The target was a bacterial type III effector, possibly a single domain of it: MPITTFINKVKTNQSVSFDDTMHIINEHYQYTPTTFSNGLGDNSVTNAAGSNEGSCKIFAFAQLNQLDQQHTLNLFGDFYHQDVLNDPDGNDHQNIRNFMQYGWEGIQFSETNSLRLK

The starting binder was this nanobody, numbered sequentially along its chain: DVQLVESGGGLVQPGGSLRLSCAASGFTFSDYNAGWFRQAPGKEREFIGAISRKGDEIYYAISERGRFTISRDNSKNTLYLQMNSLRPEDTAVYYCAAKERSRGAITKPENYDYWGQGTLVTVSS

Here is the predicted structure of the unmutated complex.
Amino acid sequence: MPITTFINKVKTNQSVSFDDTMHIINEHYQYTPTTFSNGLGDNSVTNAAGSNEGSCKIFAFAQLNQLDQQHTLNLFGDFYHQDVLNDPDGNDHQNIRNFMQYGWEGIQFSETNSLRLK
Amino acid sequence: DVQLVESGGGLVQPGGSLRLSCAASGFTFSDYNAGWFRQAPGKEREFIGAISRKGDEIYYAISERGRFTISRDNSKNTLYLQMNSLRPEDTAVYYCAAKERSRGAITKPENYDYWGQGTLVTVSS
């Protein structure tokens, strides 16, 4: 599926799965693990390069394609829609939970080249 | 009885490495997120990093520069902190902690349920 077709699905609020998102990213981009931070102030955490790679890929992809906060959350599929939304006191998916609270203001990558078009 | 016991602290020269261990007993360790904190003399307890209960999510303090690595082995009920390229400013008492719920920030000591007694790390030039 072309990137533009996938982005149009996301922007028109059509349902996508986490596996769909990973497939699009891996098909079209060369991934380089990078360090990024998520959250603001005392709640900010660092994701070291090579850790939490699903989150790294999603935030890099969404940033490159200028997706807003909600469209970006939807890229996580059931990790967001089921695991996080159905369990607001849950202890998993800290990157999703921080991004819900702080949005794009809380995301900072150490390098700009996490994803490069093939 | 719930226990977290740190070990592996000691005296090390600048540039050296240490591996800290934290042995858990008296509770189901694999149900808990776990973290490392440290406290230098006269300072507040400082977040180092945390690891999810399954070990598949790892988070570090914003100030961390890749010198420290957190891991866990749930089959041994043990949490680890590998510290490399140690500096005199890393001198502190190092604590492991366990947190059952994600309520509240993982960076805040007050959100953790169980604590170890600490192990002293001294980095001396």

Every structure and binding outcome described here was predicted by computation, not measured.

## Mutant 1

The nanobody first received Tyr59His, Ser102Leu and Ile106Leu, a combination predicted to be strongly deleterious. In the starting template, Tyr59 of CDR2 lay against target Val45, Asn47, Gln94 and Asn95. In CDR3, Ile106 also met target Val45 and Gln94, while Ser102 hydrogen-bonded to the target backbone at Asp89 and Gly90. The mutant could not be placed reliably, and no single substitution could be blamed.

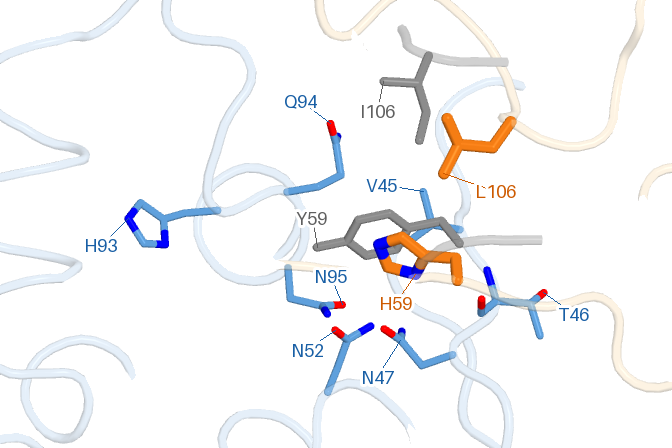
Tyr59His and Ile106Leu, with old side chains in gray, new ones in orange, and target residues, including Val45, Gln94 and Asn95, in blue. The close-ups each come from a single predicted structure, whose polar contacts are dashed; the description keeps to bonds found in a majority of the models.

## Mutant 2

Gly104Thr, in CDR3, ranked higher and became the template. Neither residue made a consistent contact with the target, so the interface did not explain the gain. Threonine allows fewer backbone conformations than glycine and may have steadied the loop.

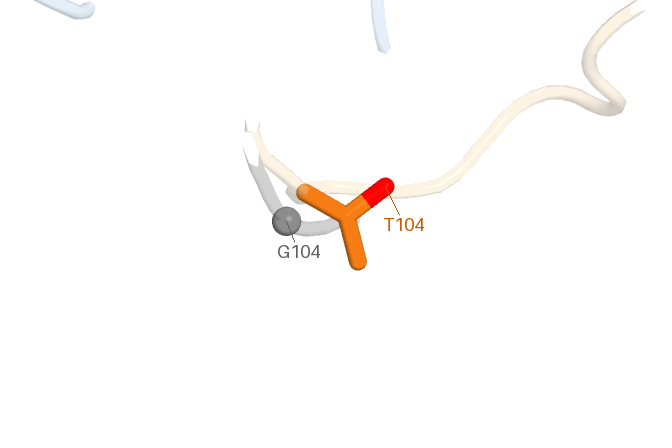
Gly104Thr, with no target residue near enough to be drawn.

## Mutant 3

Together, Arg101Lys, Ser102Arg and Ala105Ile in CDR3 were expected to enhance affinity, and all were carried forward. In the template, Arg101 had formed a salt bridge with target Asp87, Ser102 a backbone hydrogen bond with target Asp89, and Ala105 a packing contact with target Asn43. Their replacements only brushed the surface. Elsewhere, binder Asn33 gained a hydrogen bond to target Asn91, and binder Glu57 lost one to target His93. These shifts neither explained the improvement nor singled out a substitution.

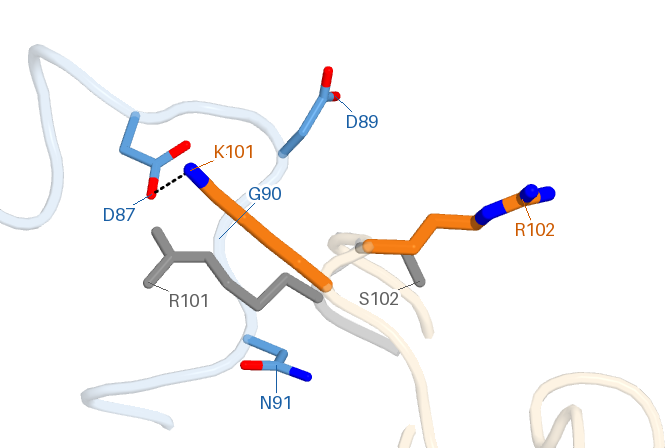
Arg101Lys and Ser102Arg beside target Asp87, Asp89, Gly90 and Asn91.

## Mutant 4

With Glu57Asn in CDR2, the design ranked far lower. The glutamate had hydrogen-bonded to the backbone of target His93 and Gln94, whereas the mutant had no trustworthy binding geometry. Asparagine is shorter and uncharged, and plausibly could not reach the same backbone groups.

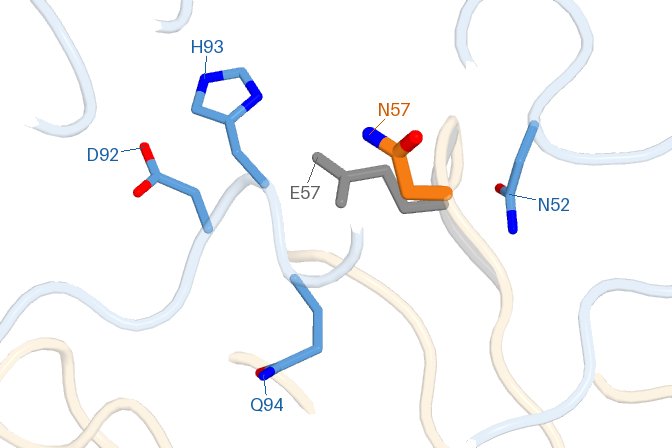
Glu57Asn near target Asn52, Asp92, His93 and Gln94.

## Mutant 5

Arg103Ser was predicted to be beneficial and joined the template. Both side chains at this CDR3 position only grazed the target loop around Asp89 and Gly90. However, neighboring Thr104 now rested against target Arg97, although binder Asn33 lost a hydrogen bond to target Asn91. Removing a bulky, positive side chain may have let CDR3 settle closer to that target arginine.

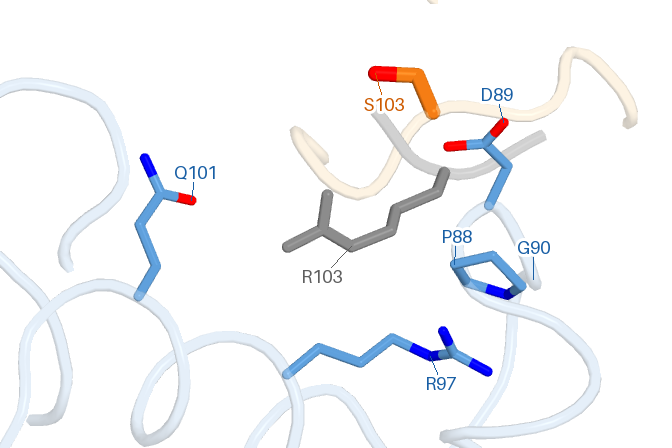
Arg103Ser with target Asp89, Gly90, Arg97 and Gln101.

## Mutant 6

Glu57Asn, repeated on the new template, was expected to reduce affinity sharply. The asparagine lay against target Asn52 instead of bonding to the backbone of target His93 and Gln94. Binder Tyr59 also lost its contacts with target Asn47 and Asn95, suggesting that the glutamate helped seat this whole stretch of CDR2.

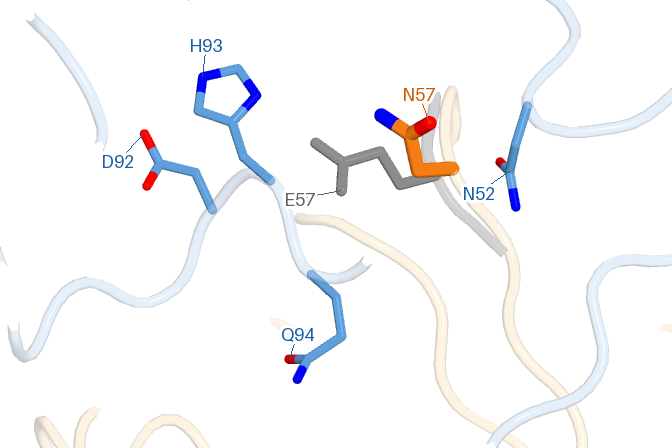
Glu57Asn alongside target Asn52, His93 and Gln94.

## Mutant 7

The CDR3 substitution Arg102Gly ranked lower. In the current template, Arg102 formed a salt bridge with target Asp87 and leaned on target Asp89. Glycine offered only a backbone hydrogen bond to Asp89. Binder Glu57 gained a bond to target His93, but this apparently did not compensate for losing a positive charge beside an acidic loop.

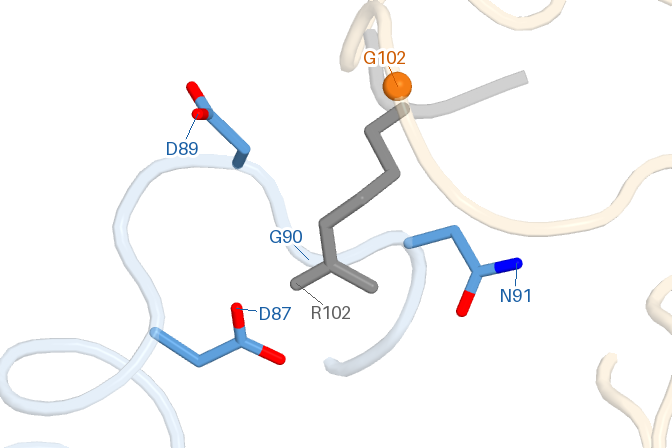
Arg102Gly facing target Asp87, Asp89, Gly90 and Asn91.

## Mutant 8

Ser103Tyr was predicted to be deleterious. Where serine had scarcely reached the target, tyrosine hydrogen-bonded to its Asn43, Asn98 and Gln101, made backbone bonds with its Asp89 and Gly90, and pressed against its Asp89 and Arg97. Yet binder Thr104 lost its hold on target Gln94 and Arg97. The large ring may have displaced a more useful neighbor, so a richer set of contacts did not mean a better design.

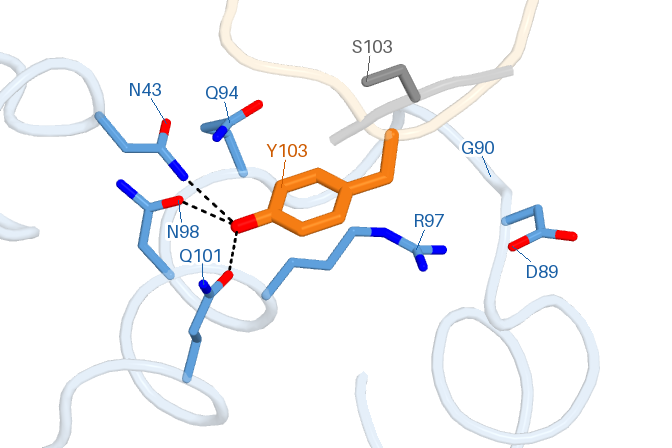
Ser103Tyr among target Asn43, Asp89, Arg97, Asn98 and Gln101.

## Mutant 9

Combining Arg102Gly, Thr104Gly and Ile105Ala gave a mutant that ranked far lower. The salt bridge to target Asp87 disappeared, as did Thr104's backbone bond to target Gln94 and its packing against target Arg97. Ala105 still met target Asn43. Despite new CDR2 contacts, the penalty exceeded that of Arg102Gly alone, suggesting a further cost at position 104, 105 or both, perhaps from a floppier CDR3.

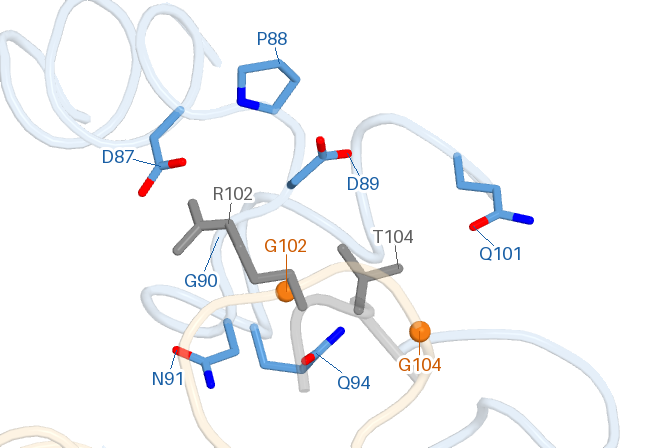
Thr104Gly and Arg102Gly near target Asp87, Asp89 and Gln94.

## Mutant 10

For Arg102Val, a large reduction in affinity was expected. Valine gave up the salt bridge to target Asp87 and made only glancing contact with target Asp89. A short, branched, nonpolar side chain seemed poorly suited to this charged loop, and the mutant also lacked the backbone bond that glycine had made.

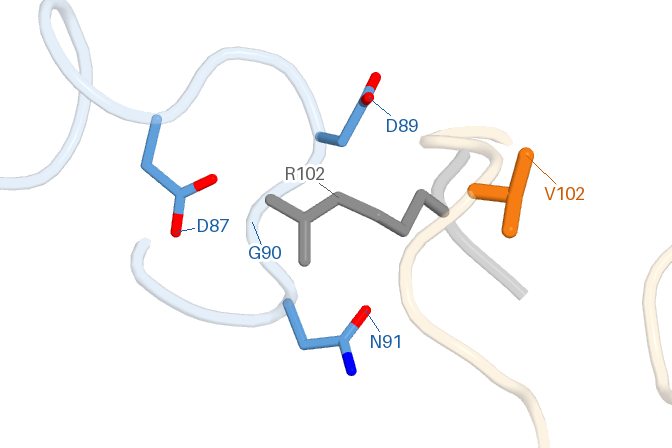
Arg102Val next to target Asp87 and Asp89.

## Mutant 11

Thr107Lys, further along CDR3, was predicted to be strongly deleterious. Threonine had hydrogen-bonded to the backbone of target Asp42, and with lysine no dependable complex emerged. Although that aspartate is negatively charged, the position may have needed a compact hydrogen-bonding group more than a long cation, especially as binder Lys108 already paired with it.

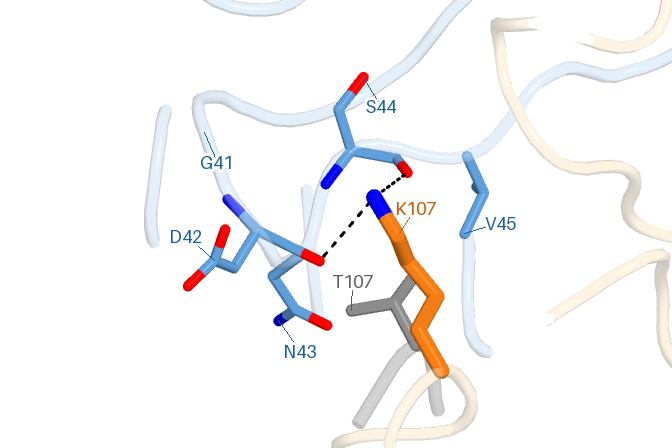
Thr107Lys beside the target segment from Gly41 to Val45.

## Mutant 12

Arg102Tyr ranked below the template. The aromatic ring only skimmed target Asp89, and the salt bridge with target Asp87 was gone. Taken with glycine and valine, this suggested that bulk alone could not replace arginine's charge and reach.

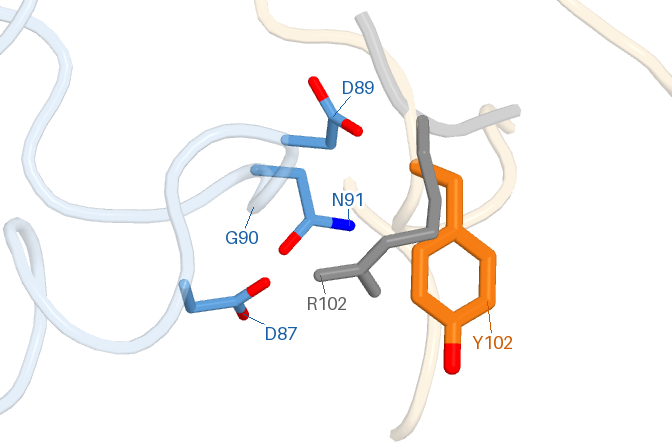
Arg102Tyr with target Asp87, Asp89, Gly90 and Asn91.

## Mutant 13

In CDR2, Tyr59Ser was expected to reduce affinity. Tyrosine had spanned target Val45, Asn47, Gln94 and Asn95, hydrogen-bonding to the backbone of the latter pair. Serine retained only the Val45 contact, while binder Glu57 gained packing nearby. A hydroxyl without the ring was probably too short to bridge the target's strand and helix.

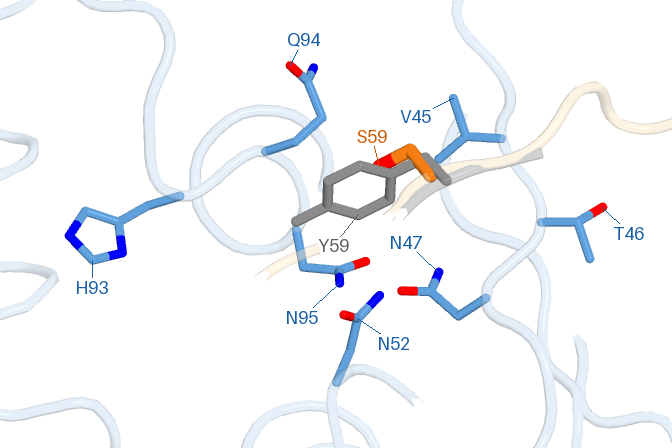
Tyr59Ser amid target Val45, Asn47, Gln94 and Asn95.

## Mutant 14

The charge reversal Glu57Arg ranked far lower. Its position on the target was too uncertain for new contacts to be read. Glutamate can accept hydrogen bonds from backbone amides, as it presumably did at target His93 and Gln94, whereas arginine's side chain is a donor and is considerably larger.

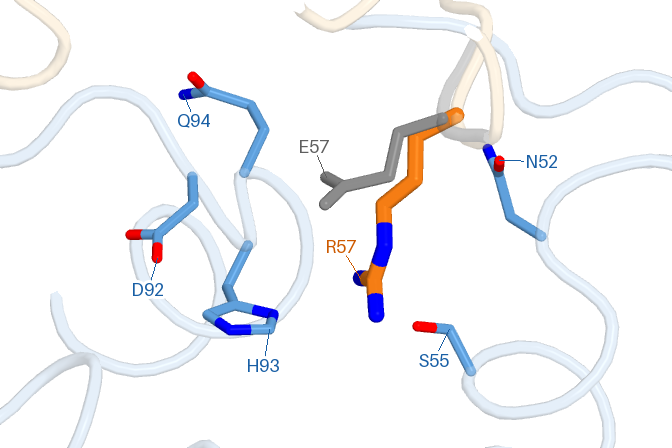
Glu57Arg, laid onto the template's pose, near target Asn52, Asp92, His93 and Gln94.

## Mutant 15

Ile58Thr in CDR2, with Lys101Arg and Ile105Lys in CDR3, was predicted to be deleterious. Thr58 kept the backbone bond to target Asn52 and added a hydrogen bond to target Ser51. Position 101 still grazed target Asn91, and position 105 still rested on target Asn43. Binder Glu57 lost its bond to the backbone of target Gln94, which may have mattered, but the cost could not be assigned to any one substitution.

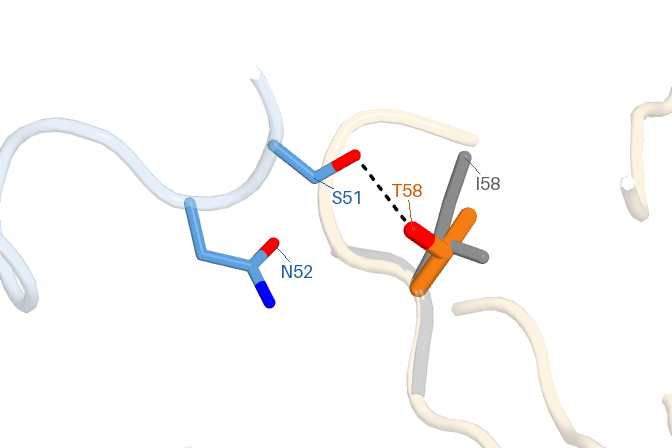
Ile58Thr beside target Ser51 and Asn52.

## Mutant 16

Ile58Leu was predicted to be neutral, and the template kept its isoleucine. Leucine preserved the backbone bond to target Asn52 and added packing against target Ser51, while binder Lys108 lost its salt bridge with target Asp42. Because position 58 engaged the target chiefly through its backbone, a similar side chain may have made little difference.

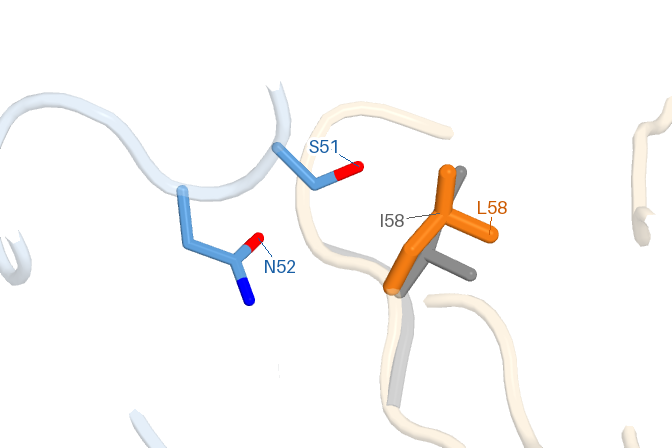
Ile58Leu next to target Ser51 and Asn52.

## Mutant 17

A mutant carrying Tyr59Gln, Arg102Lys and Ile106Leu ranked far lower. The template residues had covered target Val45 and Gln94 and paired with target Asp87, but their replacements yielded no convincing arrangement. Lysine preserved the positive charge, so disturbed packing at binder positions 59 and 106 was a plausible cause, though not an isolated one.

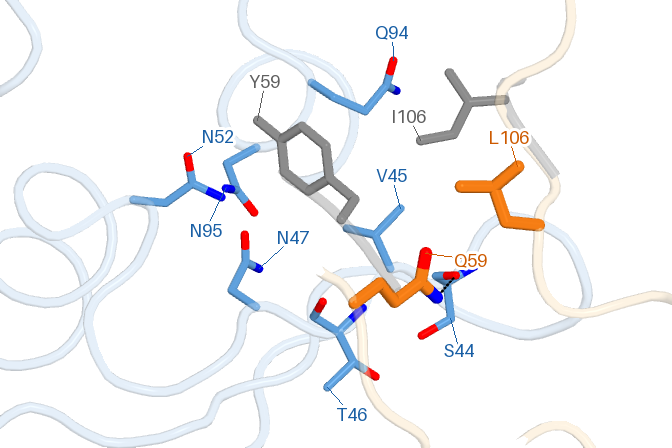
Tyr59Gln and Ile106Leu around target Val45, Asn47, Gln94 and Asn95.

## Mutant 18

Ile106Val, in CDR3, was expected to reduce affinity greatly. Isoleucine had touched both Val45 and Gln94 of the target, whereas valine reached only Gln94. Binder Glu57 also lost its bond to that glutamine's backbone. Such a large penalty for removing one carbon suggested a closely fitted site.

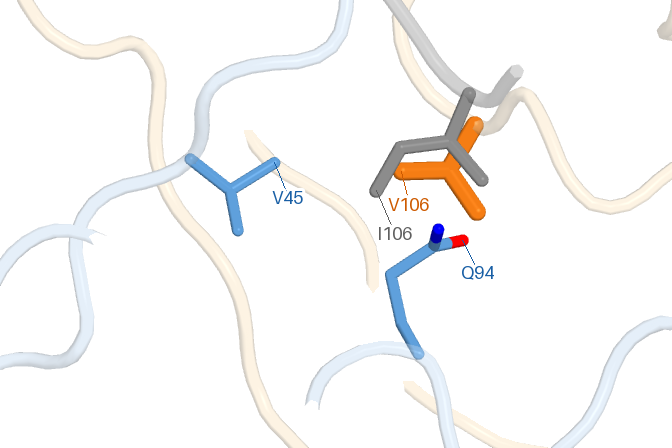
Ile106Val with target Val45 and Gln94.

## The final design

The best design overall was mutant 5, which carried Arg101Lys, Ser102Arg, Arg103Ser, Gly104Thr and Ala105Ile. It ranked far higher than the starting nanobody, and its interface was predicted with confidence.

Its sequence was: DVQLVESGGGLVQPGGSLRLSCAASGFTFSDYNAGWFRQAPGKEREFIGAISRKGDEIYYAISERGRFTISRDNSKNTLYLQMNSLRPEDTAVYYCAAKEKRSTIITKPENYDYWGQGTLVTVSS

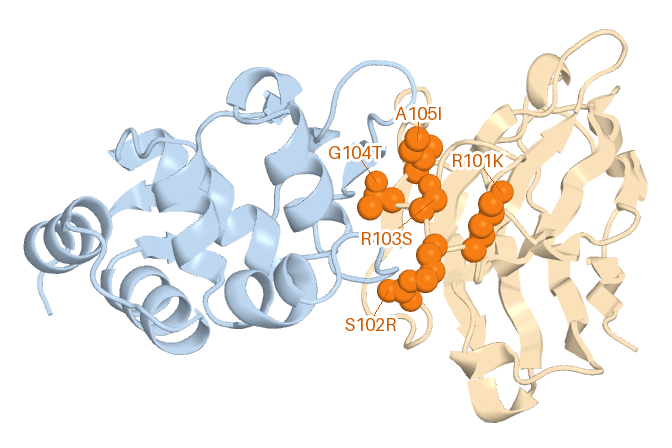
The whole final complex, with the target in pale blue, the binder in pale orange, and side chains that differ from the start as orange spheres.

## What the predictions favored

The predictions favored a binder that covered target Val45 and Gln94 from both CDR2 and CDR3. That meant tyrosine's ring and hydroxyl at binder position 59, isoleucine's full reach at 106, and glutamate at 57 to bond with the backbone of target His93 and Gln94. Binder positions 58, 60 and 61 added backbone bonds to target Asn52 and Thr46, with either isoleucine or leucine acceptable at 58.

Around this core, the preferred CDR3 had arginine at 102 facing target Asp87 and Asp89, a small serine at 103, and threonine at 104 against target Arg97. Binder Ile105 met target Asn43, while compact, polar Thr107 and positive Lys108 held target Asp42. Binder Asn33, Lys99 and Glu100 hydrogen-bonded to target Asn91, although these positions were never varied.

The changes to avoid, by these predictions, were shorter side chains at 57, 59 or 106, charge reversal at 57, uncharged residues at 102, bulk at 103, glycine at 104 and lysine at 107.